Reading a minibinder's interface with an EthD domain protein

The target is an EthD domain-containing protein from Pseudomonas, possibly one domain of it: MFTVAFMFRRKPGLSRETFDALYEAHREVMTRESRGLVSYVQYPTRAVADVGGIVCNAGATTYDALSIYTYHCEADAVFTTQRVAVVEDSERFIDFSSMVTLAVNAHTVVEA

The starting design is an 87-residue minibinder: SFEETTKEISAALIFFIFQRGLADEYKREGVTIYKKDPKTGEFKPLVDLKEAFKDLKDKSAEEFVDKLKELLPELKDVLEAVKKSFQ

A model of the two together, with the target as the first chain:
Amino acid sequence: MFTVAFMFRRKPGLSRETFDALYEAHREVMTRESRGLVSYVQYPTRAVADVGGIVCNAGATTYDALSIYTYHCEADAVFTTQRVAVVEDSERFIDFSSMVTLAVNAHTVVEA
Amino acid sequence: SFEETTKEISAALIFFIFQRGLADEYKREGVTIYKKDPKTGEFKPLVDLKEAFKDLKDKSAEEFVDKLKELLPELKDVLEAVKKSFQ
């Protein structure tokens, strides 16, 4: 198993609404184009409550999404992510200069 | 086909460029890679892959990438990663 997390901002010039729609459309692209995809979870970011809420990105940098993919192996992740259909769809909404990429390990402590 | 291979190489090339943290210096539109001019800050065409490969239509993807290594020596390590992705 190989799990990778991508955290990124929307492409400059996009509204949040357009970004959210393109991000949602990306689900179908990844379902169709992936090799060895075990799981894919999208976390579009949201505003949180006022004074009594969790303080998120109060500093200089904000992110618009966190995507977490699990593949059977790293080779499947590389093969999938470099595919023309995946790259082209990603270019519609991702600011790649903002993107943080982490290879991660999942440990489920509490299950819903 | 020549067109599909050219698109695949352009996508792989920009992917590996971005993986090296160079997204501020390069971008892709179609099968053309642009590089930021350090003097003006403007993106200028670096290579149009359709034009770069036009005389190689009967060749393998590896041979297309070898042509790019000749044209873009500053991206040699990136292009080696691209070449390996087609092996």

Every structure here is computed, as is every verdict on whether binding rises, falls or holds; nothing is measured.

The binder lays its first helix against a helical part of the target. Binder K7 touches target V84 and forms a salt bridge with E88. Binder A11 rests on target V84 and V87, F15 on T81 and Q82, F16 on V78, and F18 on F96. Beyond the helix, the binder's loop residue A23 meets target F96 and S97, and its strand residue R28 pairs with target E91. Each candidate changes the parent, meaning the best design so far.

Is a candidate with E8A and F15L predicted to bind worse than the parent? Result: yes, far worse. Binder E8 only grazes target V84, while F15 lies against T81 and Q82. With both changed, no reliable bound structure emerges. Losing the ring is a plausible cause, but the changes are not separated.

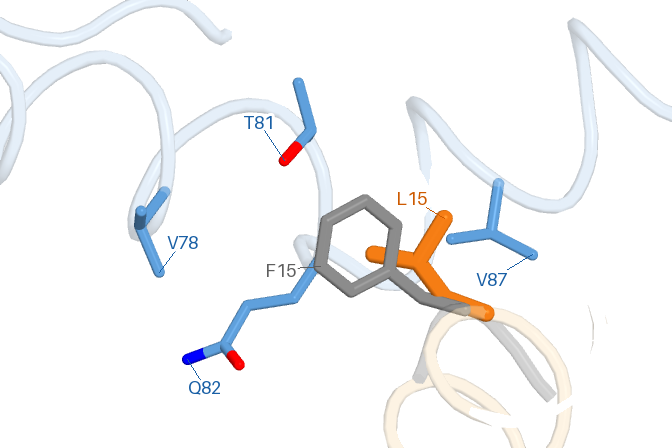
F15L beside target V78, T81, Q82 and V87, with the old side chain gray, the new one orange and target residues blue. Dashes in these pictures mark polar contacts in a single prediction; the text counts only contacts that most of the models share.

Does A23I help or hurt predicted binding? Result: it hurts badly. The loop alanine sits against target F96 and S97, and with isoleucine the binder cannot be placed with confidence. A branched side chain may need more room than this spot offers.

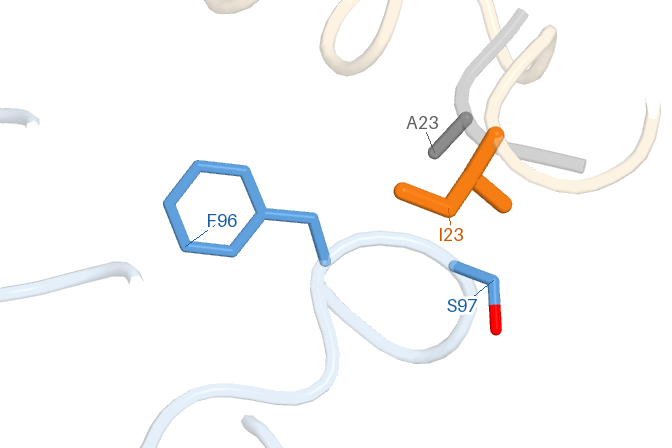
A23I with target F96 and S97.

Which is expected to bind more tightly, the S85T candidate or the parent? Result: the candidate, which becomes the parent. Serine, in the binder's fourth helix, hardly reaches target Q82, whereas threonine nestles against it. The added methyl group probably fills a small gap.

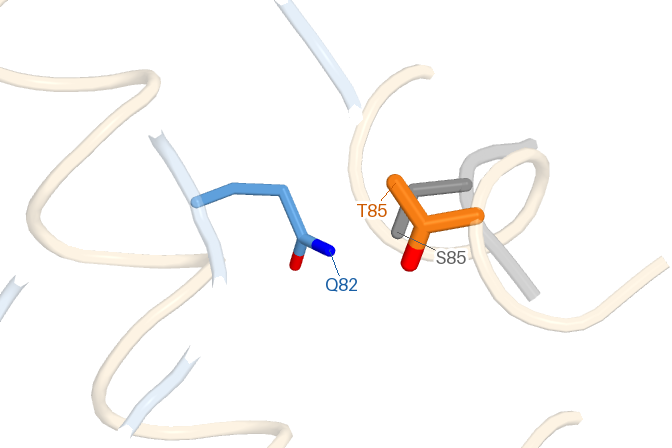
S85T with target Q82.

Is the F15V candidate a weaker predicted binder than the parent? Result: yes, weaker. Phenylalanine covers target T81 and Q82, but valine merely brushes them and V87, and binder K7 loses its salt bridge to target E88. Valine seems too short to span the distance.

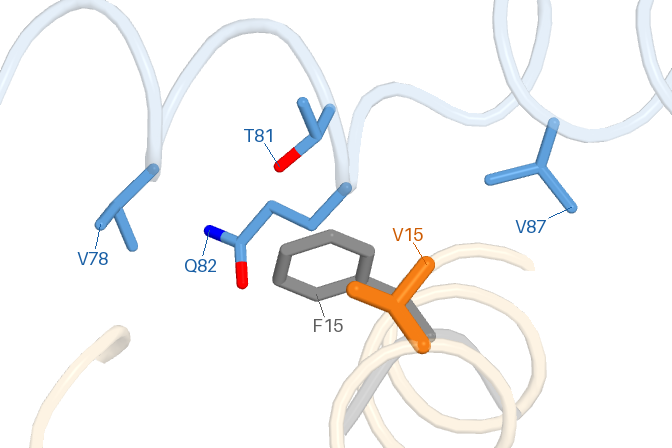
F15V with target V78, T81, Q82 and V87.

Does A11F help or hurt in the model? Result: it hurts greatly. Alanine fits against target V84 and V87, while phenylalanine yields no trustworthy complex. The helix probably passes too close here to admit a ring.

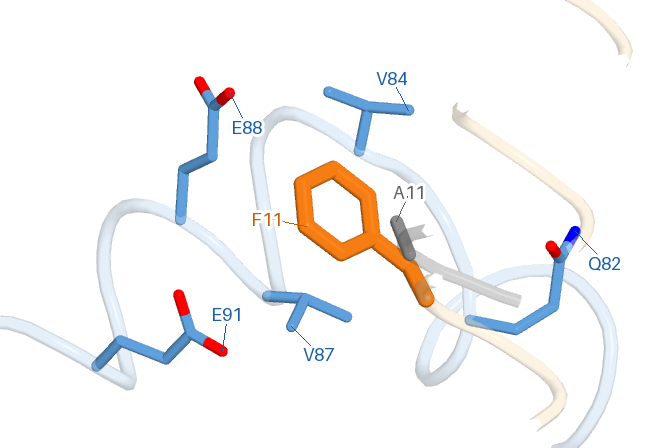
A11F with target Q82, V84, V87, E88 and E91.

Compare the A12G candidate with the parent: which has the tighter predicted binding? Result: the parent. Alanine's methyl group presses on target Q82, and glycine nearly gives up that contact. Glycine also tends to destabilize helices, which may add to the cost.

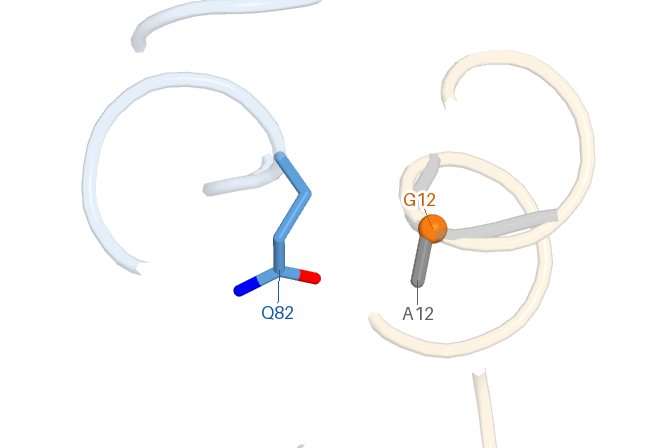
A12G with target Q82.

Is the F15W candidate predicted to bind worse than the parent? Result: no, better, and it is carried forward. Tryptophan keeps the contacts with target T81 and Q82, extends to F6, F96 and M99, and hydrogen-bonds to T81. Binder F16 now also touches target Q82, and binder Q19 hydrogen-bonds to target T101. The indole's broad surface and its NH donor, which phenylalanine lacks, probably both contribute.

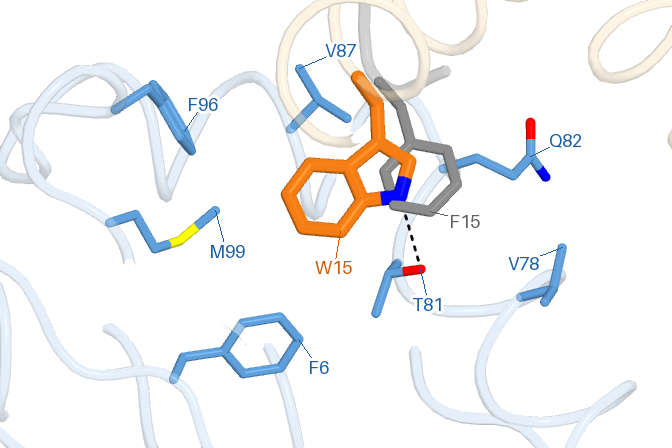
F15W with target F6, V78, T81, Q82, V87, F96 and M99.

Do K7R and A12V together help or hurt predicted binding? Result: they hurt considerably. Arginine keeps lysine's contact with target V84 and its salt bridge to E88, and valine still meets Q82. Binder E8 settles onto target V84, while binder F16 leaves target V78. Such modest shifts do not explain so large a drop.

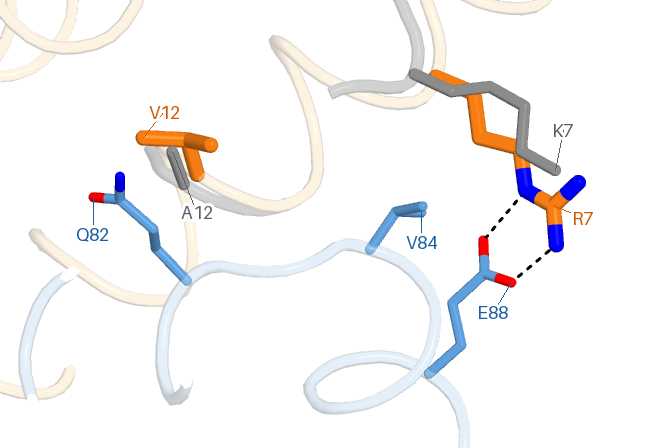
K7R and A12V with target Q82, V84 and E88.

Which should bind more tightly in the model, a candidate with K7D and R28Y or the parent? Result: the parent, by a wide margin. There, binder K7 pairs with target E88, and binder R28 with both E88 and E91. The candidate has no dependable bound position. Removing positive charges and adding a negative one probably suits this acidic patch poorly, though neither change can be singled out.

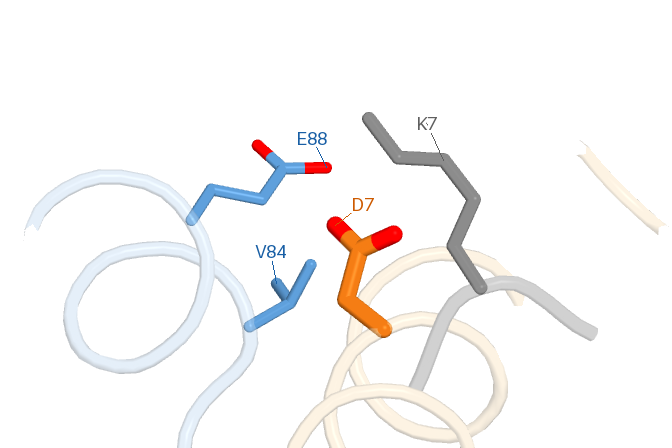
K7D, laid onto the earlier design's pose, with target V84 and E88.

Is the candidate with A12V alone a worse predicted binder than the parent? Result: yes, much worse, so the earlier pairing did not need K7R to lose ground. Valine touches target Q82 as alanine does, but binder F16 loses target V78 and binder R28 loses its bridge to target E88. The extra bulk may nudge the binder out of position.

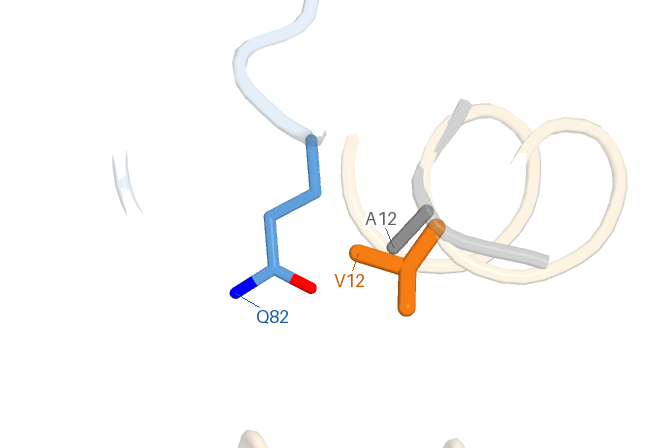
A12V with target Q82.

Does A11K help or hurt computed binding? Result: it hurts severely. Replacing the alanine that lies on target V84 and V87 leaves no credible complex. Although target E88 is nearby, a long, charged side chain seems a poor match for this close, nonpolar contact.

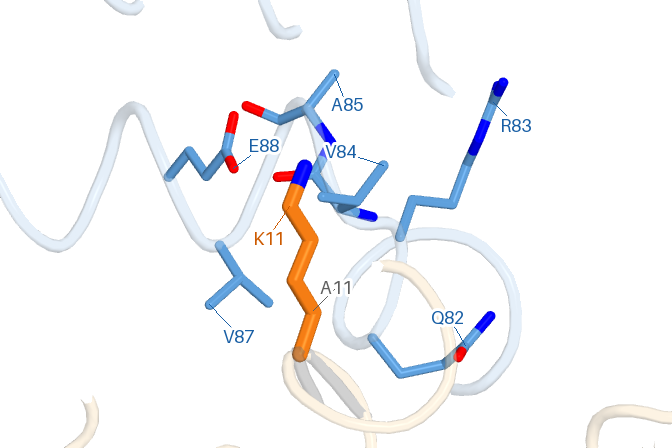
A11K, laid onto the earlier design's pose, with target Q82, R83, V84, A85, V87 and E88.

Between the A11I candidate and the parent, which is predicted to hold the target more tightly? Result: the parent, by far. Isoleucine still contacts target V84 and V87, but binder A12 loses target Q82, Q19 its hydrogen bond to T101, and R28 its bridge to E88. With aromatic, charged and aliphatic replacements all faring poorly, size is the likely obstacle.

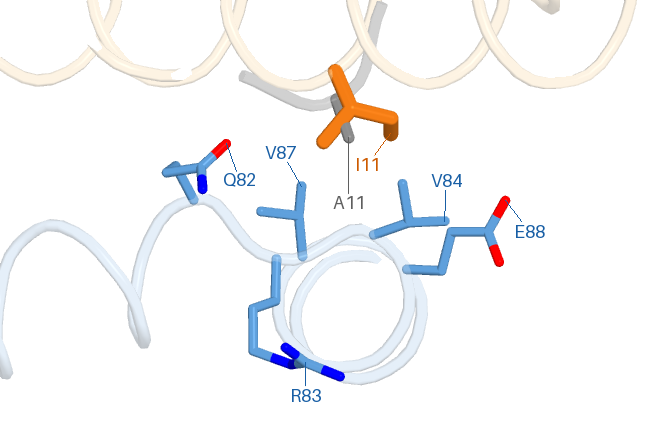
A11I with target Q82, R83, V84, V87 and E88.

Is the R28D candidate expected to bind worse than the parent? Result: yes, far worse. Arginine bridges target E88 and E91, and with aspartate the model finds no convincing placement. Attraction has presumably turned into repulsion.

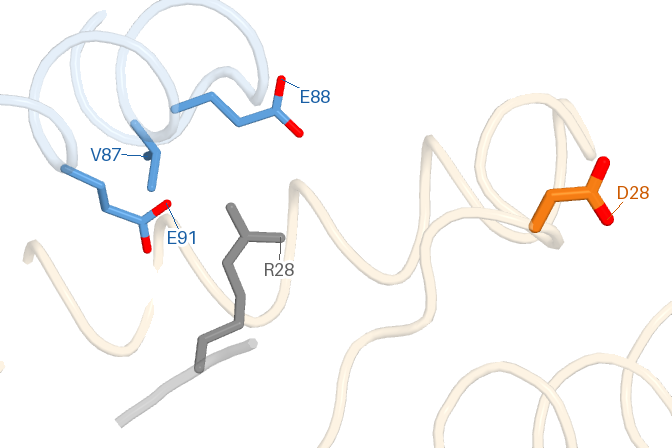
R28D, laid onto the earlier design's pose, with target V87, E88 and E91.

Does W15Q help or hurt predicted binding? Result: it hurts a great deal. Glutamine stays on target T81 and Q82 but gives up F6, F96, M99 and the hydrogen bond to T81. The links from binder Q19 to target T101 and binder R28 to target E88 also vanish. An NH donor without the large ring appears insufficient.

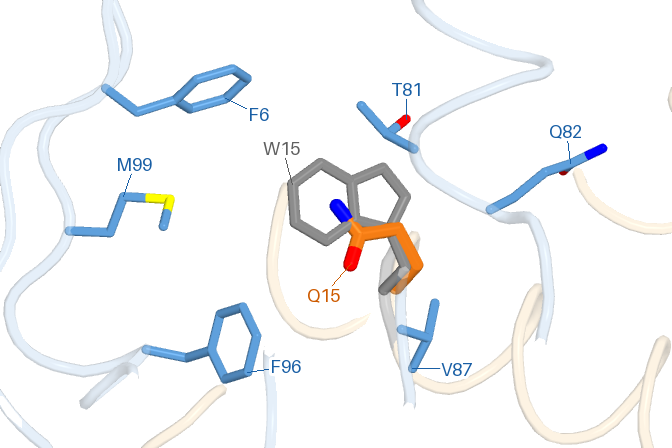
W15Q with target F6, T81, Q82, V87, F96 and M99.

Compare a candidate carrying A12V and F18R with the parent: which is modelled to bind more tightly? Result: the candidate, and both changes are kept. Binder V12 stays on target Q82. Arginine preserves phenylalanine's contact with target F96 and also lies along E91, forming a salt bridge. Binder E8 gains target V84, W15 trades target F6 and F96 for V78, and K7 loses its bridge to target E88. Since A12V alone fared so poorly on the same parent, F18R makes the difference, probably by serving an aromatic and an acidic neighbor at once.

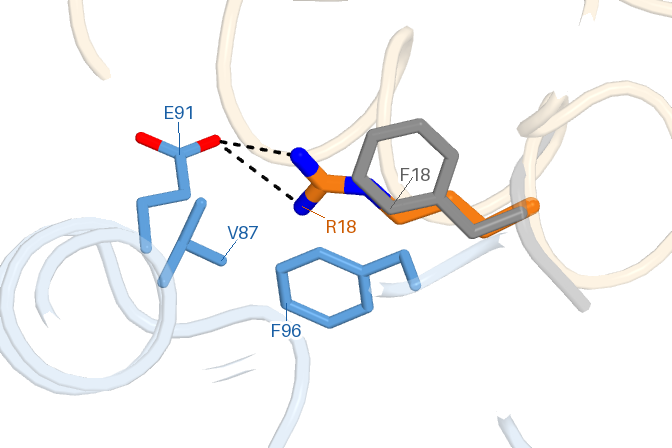
F18R with target V87, E91 and F96.

Is a candidate with R18L and A23L predicted to bind worse than the parent? Result: yes, much worse. Binder R18 and A23 both touch target F96, and R18 pairs with E91; with leucines, no reliable complex forms. Lost charge, a crowded loop or both could be responsible.

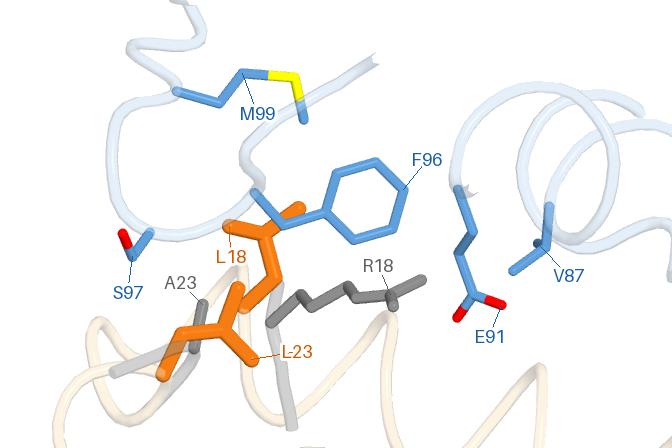
R18L and A23L with target V87, E91, F96, S97 and M99.

Does W15L help or hurt computed binding? Result: it hurts. Leucine keeps target T81 and Q82 but loses V78 and the hydrogen bond to T81. Binder K7 regains target E88 and F16 gains Q82, while K7 leaves V84 and V12 leaves Q82. Again, a smaller side chain seems unable to replace the indole.

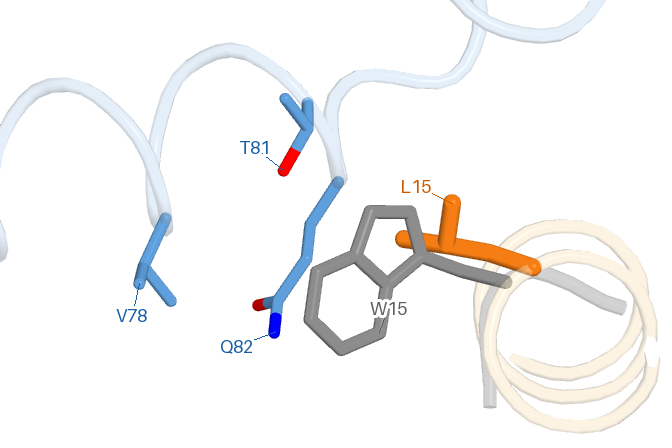
W15L with target V78, T81 and Q82.

The best design overall carries A12V, F15W, F18R and S85T. It has a confidently modelled interface and is predicted to bind far better than the start: SFEETTKEISAVLIWFIRQRGLADEYKREGVTIYKKDPKTGEFKPLVDLKEAFKDLKDKSAEEFVDKLKELLPELKDVLEAVKKTFQ

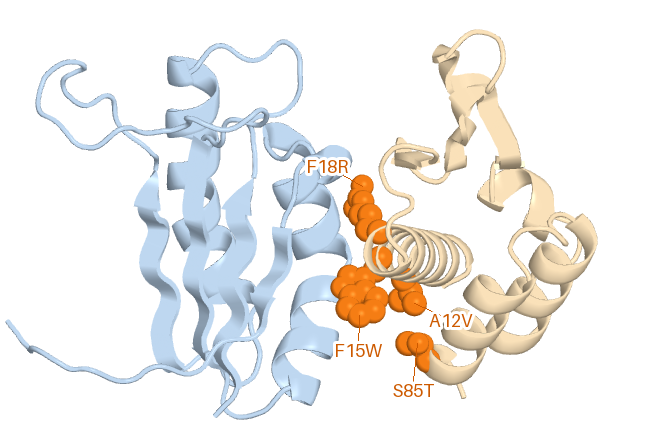
The final complex, with the target pale blue, the binder pale orange and side chains that differ from the start as orange spheres.

What does this target want from a binder? The predictions favor a large aromatic side chain at binder position 15, ideally tryptophan, covering target V78, T81 and Q82 and hydrogen-bonding to T81. They favor arginine at binder 18 and 28, facing target E91, with R18 also resting on target F96. Alanine is preferred at binder 11, against target V84 and V87, and at 23, against target F96. Threonine beats serine at binder 85, beside target Q82. Binder K7 and E8 both touch target V84, but neither is changed alone, so their needs remain open.

The predictions argue against bulk at binder 11 and 23, smaller side chains at 15, negative charge at 28 and glycine at 12. Valine at 12 is costly alone and appears in an improved design only alongside R18, so its presence there is no evidence that it helps.